The target is a VOC family protein from Pseudomonadota.

Target sequence: MSKLDLATSGKPVTYVYVTDVDRGLAFYRDTLGLSVVEGSADPYGCFLDLPGGLLRLTKMGDHQPSPHPVLGFEVADIAGTVAGLRGRGVTMDMFEGFGQDADGVATMPDGMKLAFFKDADGNALTLSQPA

Starting nanobody, numbered sequentially like the target: QVQLQESGGGLVQAGGSLRLSCAASGSTYGIHVNGWYRQAPGKQREFVAISVFGYTSQAGSVKGRFTISRDNAKNTVYLQMNSLEPEDTAVYYCNVQRDGGNYWGQGTQVTVSA

In silico complex, binder last:
Amino acid sequence: MSKLDLATSGKPVTYVYVTDVDRGLAFYRDTLGLSVVEGSADPYGCFLDLPGGLLRLTKMGDHQPSPHPVLGFEVADIAGTVAGLRGRGVTMDMFEGFGQDADGVATMPDGMKLAFFKDADGNALTLSQPA
Amino acid sequence: QVQLQESGGGLVQAGGSLRLSCAASGSTYGIHVNGWYRQAPGKQREFVAISVFGYTSQAGSVKGRFTISRDNAKNTVYLQMNSLEPEDTAVYYCNVQRDGGNYWGQGTQVTVSA
């Protein structure tokens, strides 16, 4: 049987809610370095390019952060990425007892590495480095 | 604003098992960092296990024997303790880390007899 086109060629769209689009852009465009899709701005937000997909940044004035991460990045060099984020003013989340190093990177038993941070609205984001 | 209540402690023989529960109430939305600590008489409280968005870590002394898990529908965190040793005897405390702060339960006694 043929696969659905979404499984073979669908481009994922991740929806992230923020209370203020300009503050959201300061984080996602300026701090993280994501590119705004030209012409995508509307009264409620805009789209940004992600590797392999899109981020829809949507204004919601009474938004409360999800209890779970809203976006994660798998990276080749998590130590380098964390250093870059910290150099741009991002505070990495620290959890007592989780075994994170001084920069906020934890190594799991299988060798996978993890780090956690938040956007300006408190939405949780993750980094992972495969074992 | 978060209240934590442990249960499931008791007396058990070495090699046995117990499951501790930690029920959360009050302002429980957004809890995703849950832990267990323990304190034996005359010793400092020590880390046992933590779950961060479902990723878990355990102290070396309990690795392979203790498992932390969560039932979101019940706002309850568990510590499954297998292959218990007399050295595991302690008061066990559950913990929530949120917004840079710590919330603690009252503790439950676990006693492991030889």

All structures and changes in binding described here are computed, and none has been checked by experiment.

What happens when the nanobody takes leucine in place of Tyr29, threonine in place of Ile50 and asparagine in place of Val52?

Prediction: Affinity is far lower, with no reliable pose. In the incumbent, the best design so far, CDR1's Tyr29 rests on the target's Pro67, while CDR2's Ile50 and Val52 together cover its Phe95, Gly97, Phe98 and Phe116. Polar side chains probably suit that greasy surface poorly, though no mutation is isolated.

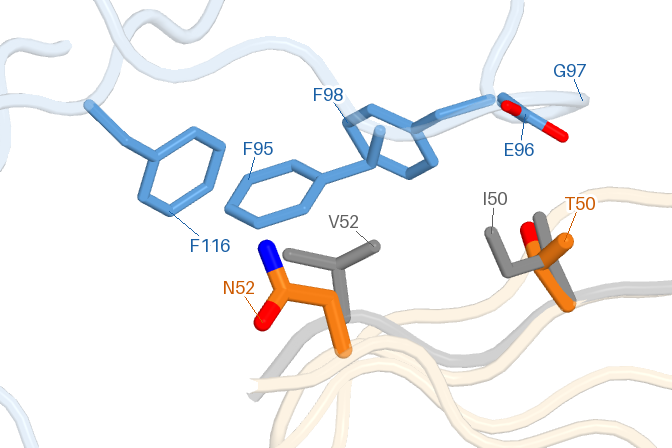
Asn52 and Thr50 overlaid on the earlier pose near the target's Phe95, Phe98 and Phe116, with old side chains gray, new ones orange and target residues blue. Throughout, dashed lines are the polar contacts of just the one model drawn; the text counts only contacts that most of the models share.

How does isoleucine in place of Gly30, in CDR1, fare?

Prediction: Affinity is essentially unchanged, and the incumbent stays. Glycine only grazes the target's Pro67, and isoleucine finds no lasting contact, so the added bulk appears to go unused.

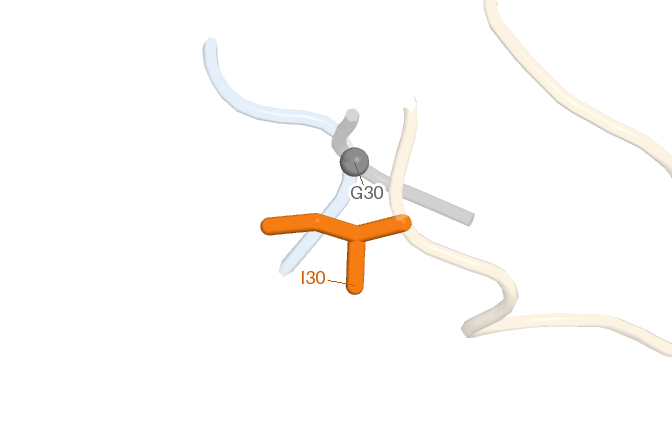
Isoleucine in place of Gly30, with the old binder overlaid on the new pose and no target residue near enough to draw.

What about arginine in place of Phe53, leucine in place of Tyr55 and aspartate in place of Asn102?

Prediction: This candidate has much lower affinity and cannot be placed confidently. The incumbent's Phe53 lies against the target's Pro67, His68, Pro69 and Phe116, and its Tyr55 against Phe98, Met112, Leu114 and Phe116. Losing both CDR2 rings plausibly matters more than changing CDR3's Asn102, which only brushes the target's Glu96.

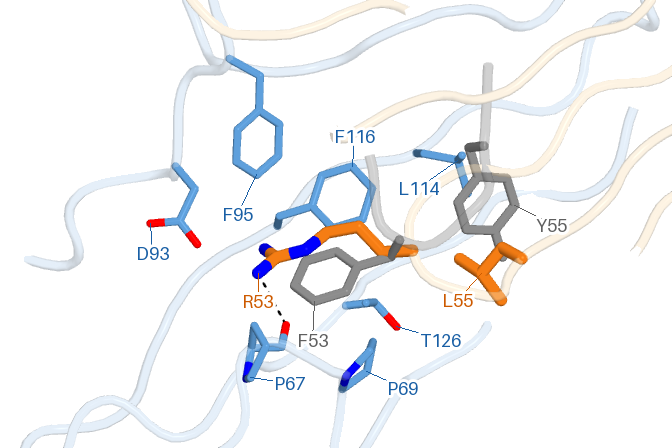
Arg53 and Leu55 near the target's Pro67, Pro69, Leu114 and Phe116.

What does arginine in place of Tyr55 do alone?

Prediction: Affinity is lower, and no dependable pose emerges. With these neighbours, a flexible, charged side chain apparently cannot make up for the ring's packing on the target's Phe98, Met112, Leu114 and Phe116.

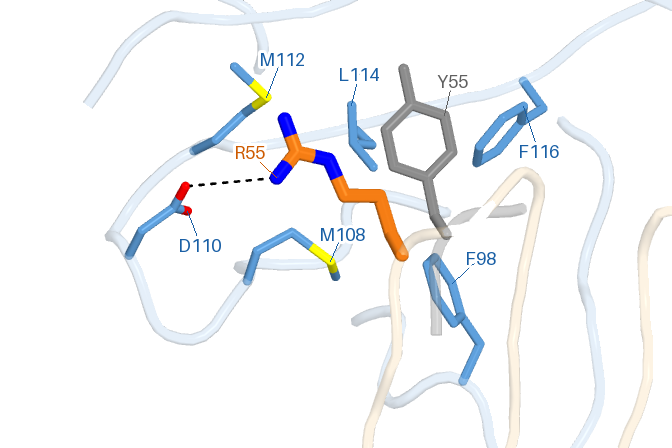
Arginine in place of Tyr55 near the target's Phe98, Asp110, Met112 and Leu114.

How does a candidate with leucine in place of Phe53, alanine in place of Ser57 and glutamate in place of Gln97 compare?

Prediction: Its affinity is lower. Leu53 keeps the target's Pro69 and Phe116 but loses Pro67 and His68, while Ala57 meets the target's Phe98 as serine did. In CDR3, Glu97 gives up glutamine's hydrogen bond to the backbone of the target's Glu96, perhaps through like-charge repulsion. A new bond from the binder's Tyr37 to Glu96 evidently does not compensate.

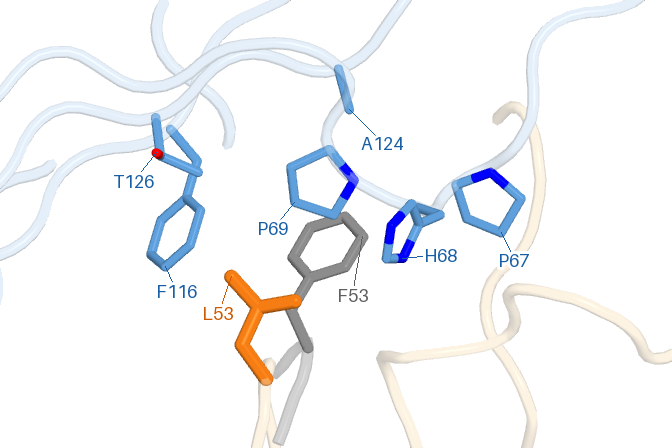
Leucine in place of Phe53 near the target's Pro67, His68, Pro69 and Phe116.

What follows from glutamine in place of Val52, methionine in place of Phe53 and tryptophan in place of Tyr55?

Prediction: Affinity is far lower, and the pose is uncertain. All three original residues pack around the target's Phe116, so changing their shapes together may spoil the fit.

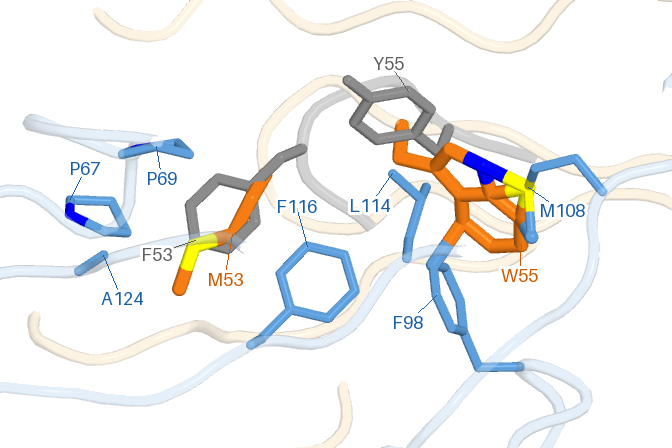
Met53 and Trp55 near the target's Pro69, Phe98, Leu114 and Phe116.

Suppose the binder has tyrosine in place of Phe53, arginine in place of Tyr55 and asparagine in place of Ser57?

Prediction: Affinity is higher, and this candidate becomes the incumbent. Tyr53 keeps a ring on the target's His68, Pro69 and Phe116, and Arg55 lies along its Phe98, Met108 and Leu114. Asn57 retains the contact with the target's Phe98 and adds a hydrogen bond to its Gly97 backbone, while framework Tyr37 bonds to the backbone of the target's Glu96. Since Arg55 alone lowers predicted affinity, the gain seems to depend on one or both accompanying mutations.

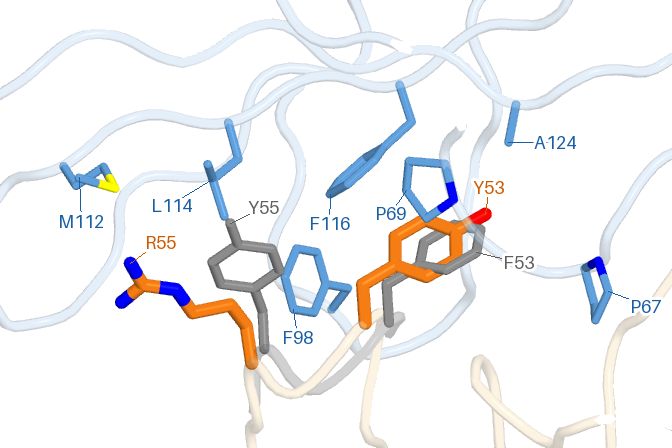
Tyr53 and Arg55 near the target's Pro69, Phe98, Leu114 and Phe116.

On this incumbent, what is the effect of tryptophan in place of Val52?

Prediction: Affinity is far lower, with no trustworthy pose. Valine nestles among the target's Phe95, Phe98 and Phe116, where a double ring probably lacks room.

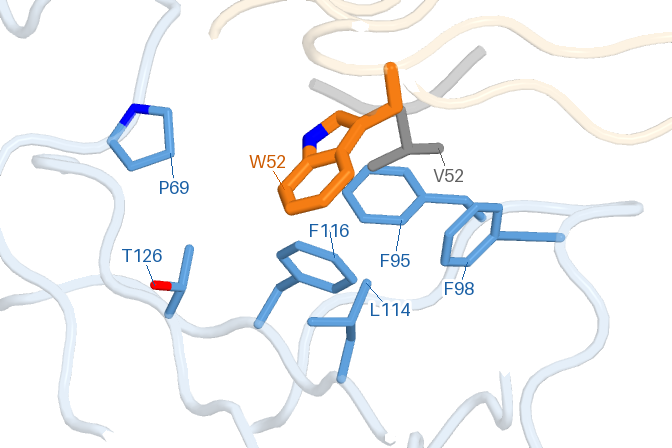
Tryptophan in place of Val52, overlaid on the earlier pose near the target's Phe95, Phe98 and Phe116.

And tyrosine in place of Val52?

Prediction: Much lower affinity results, again without a settled pose. Aromatic rings often pack well together, but even a single ring seems too large for the space among these target phenylalanines.

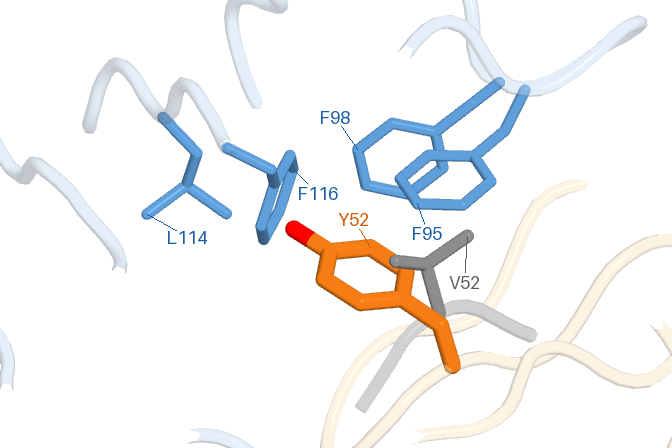
Tyrosine in place of Val52, overlaid on the earlier pose near the target's Phe95, Phe98, Leu114 and Phe116.

What about threonine in place of Val52?

Prediction: Here too affinity is far lower and the pose unresolved. Threonine has nearly valine's shape, with a hydroxyl replacing a methyl. Burying that hydroxyl among the target's phenylalanines would cost it its bonds to water, which suggests the site needs a side chain both compact and nonpolar.

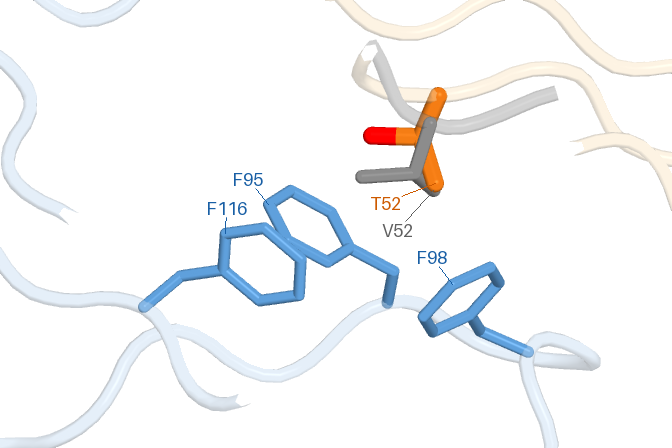
Threonine in place of Val52, overlaid on the earlier pose near the target's Phe95, Phe98 and Phe116.

What comes of alanine in place of His32, in CDR1?

Prediction: Affinity is higher, and Ala32 is carried forward. Like histidine, alanine touches the target's Pro67 and His68. The binder's Tyr29 gains a backbone hydrogen bond to that His68, and Tyr53 trades it for the target's Thr126. The smaller side chain may let CDR1 settle more snugly.

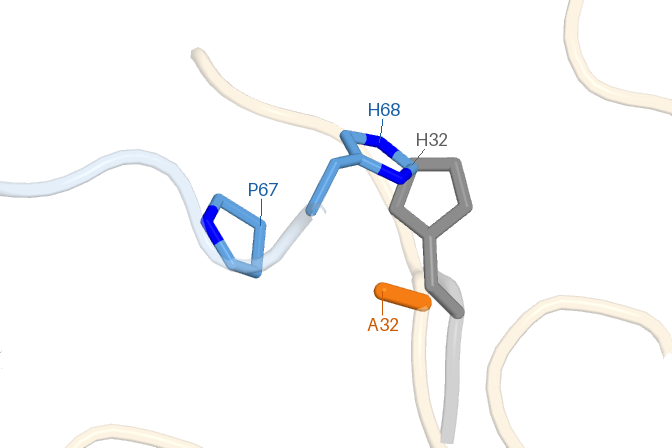
Alanine in place of His32 beside the target's Pro67 and His68.

How do leucine in place of Tyr29, glutamine in place of Gly30 and histidine in place of Ile50 fare together?

Prediction: Affinity is far lower. Leu29 loses tyrosine's hold on the target's Ser66, Pro67 and His68, although Gln30 reaches the latter two. His50 bonds to the target's Gly97 backbone but leaves its Phe95. The pose shifts, breaking framework Arg45's salt bridge with the target's Glu96 and pulling Arg55 off the target's Phe98. The new contacts seem a poor exchange for the old.

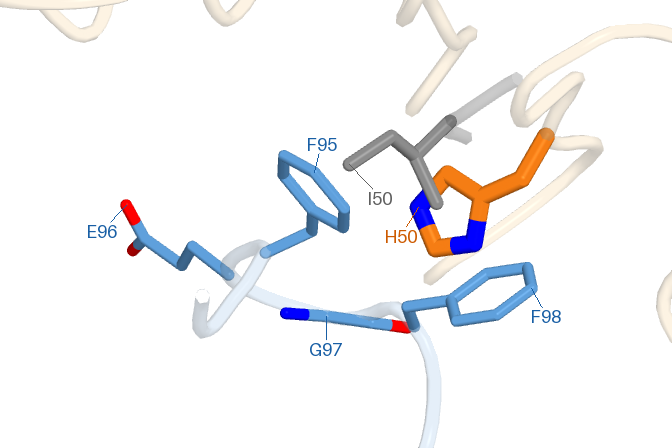
Histidine in place of Ile50 near the target's Phe95, Gly97 and Phe98.

What if the mutations are aspartate in place of Gly30, tyrosine in place of Ile50 and isoleucine in place of Gln97?

Prediction: The candidate's affinity is much lower. Asp30 bonds to the target's His68 and Ile97 packs on its Phe95, but Tyr50 exchanges that Phe95 for Gly97. Tyr29 loses its contacts with the target's Pro67 and His68, and Arg55 again leaves the target's Phe98. Crowding at position 30 or 50 could be responsible.

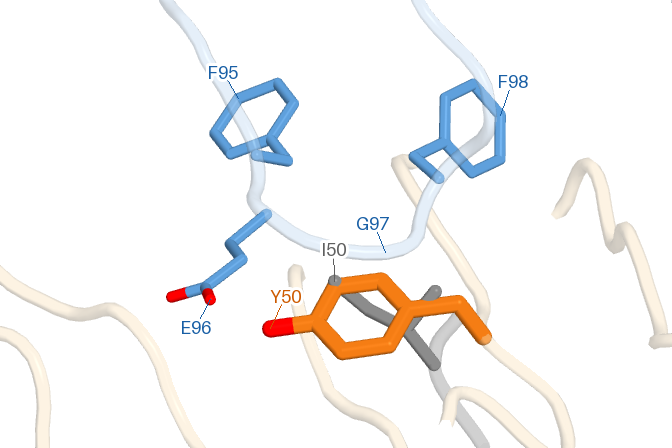
Tyrosine in place of Ile50 near the target's Phe95, Gly97 and Phe98.

Consider isoleucine in place of Val33, valine in place of Ile50 and aspartate in place of Thr56: what changes?

Prediction: Affinity stays about level, so the incumbent remains. In CDR1, Ile33 keeps valine's contact with the target's Phe95, while the shorter Val50 loses that ring but holds Phe98. Asp56, like threonine, hardly meets the target. These aliphatic swaps appear tolerable, at least in combination.

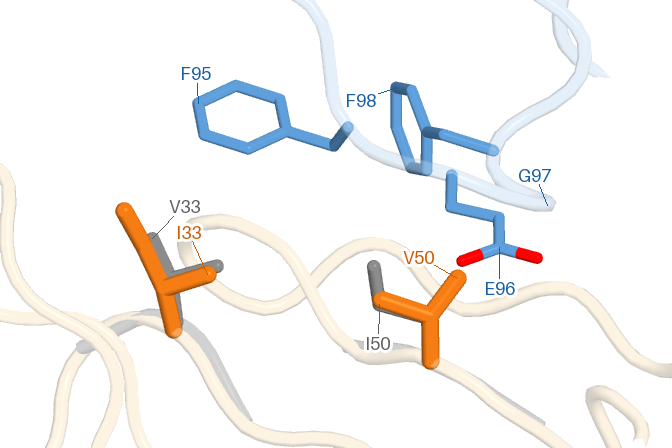
Val50 and Ile33 near the target's Phe95, Gly97 and Phe98.

What results from tyrosine in place of Gln58, glutamine in place of Arg98 and glutamine in place of Asp99?

Prediction: Higher affinity makes this the new incumbent. In CDR3, Gln98 rests against the target's Pro67, which arginine only skimmed, and the binder's Gln97 now packs on the target's Phe95. Position 99 still just grazes the target's Pro65, and CDR2's position 58 has no lasting contact before or after. Neutral side chains may suit this proline-rich loop, but these modest changes explain the gain only partly.

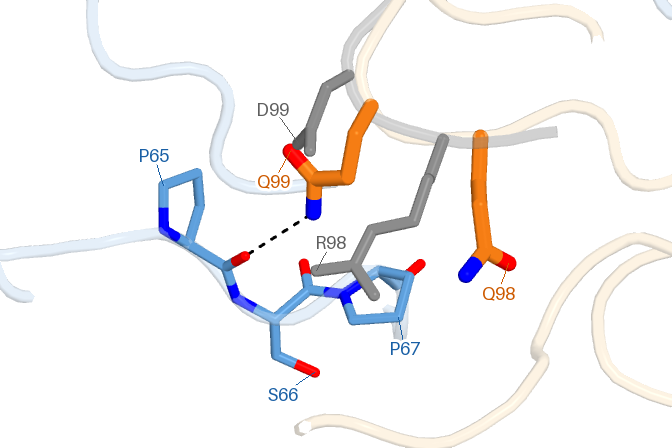
Gln98 and Gln99 near the target's Pro65, Ser66 and Pro67.

How does the binder respond to serine in place of Ile31, leucine in place of Tyr53 and lysine in place of Arg55?

Prediction: Affinity is lower, and the incumbent stands. Position 31 in CDR1 scarcely reaches the target's His68 either way. Leu53 keeps the target's Pro69 and Phe116 but loses Thr126. Lys55 loses the target's Leu114 and the salt bridge that the incumbent's Arg55 makes with its Asp110. Both shorter CDR2 side chains may contribute.

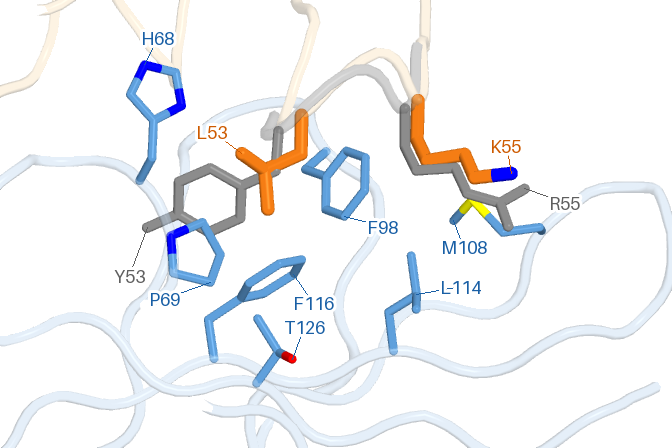
Leu53 and Lys55 near the target's Pro69, Phe98, Leu114, Phe116 and Thr126.

The best design overall carries the mutations to Ala32, Tyr53, Arg55, Asn57, Tyr58, Gln98 and Gln99. Its predicted affinity is far higher than the starting nanobody's, and its modelled interface is moderately confident.

Its sequence is: QVQLQESGGGLVQAGGSLRLSCAASGSTYGIAVNGWYRQAPGKQREFVAISVYGRTNYAGSVKGRFTISRDNAKNTVYLQMNSLEPEDTAVYYCNVQQQGGNYWGQGTQVTVSA

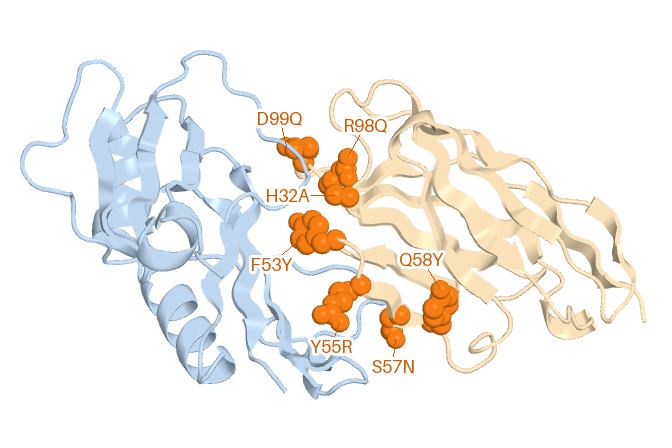
The whole final complex, with the target pale blue, the binder pale orange and side chains that differ from the start as orange spheres.

For this target, the predictions favor compact, nonpolar side chains against its Phe95, Phe98 and Phe116. Binder Val52 is the clearest requirement, supported by aliphatic residues at 33 and 50. Beside them, the favored set is an aromatic ring at 53, arginine at 55 reaching the target's Asp110, and asparagine at 57 bonding to its Gly97 backbone. Along the target's loop from Gln64 to His68, the predictions favor binder Tyr29, a small residue at 32 and, more tentatively, glutamine at 98. Binder Tyr37, Arg45 and Gln97 supply polar partners for the target's Glu96.

The predictions argue against bulky or polar residues at binder position 52, and against introducing Arg55 alone. Rings or polar groups at 50 and leucine at 29 or 53 also look unfavorable, though they appear only alongside other mutations.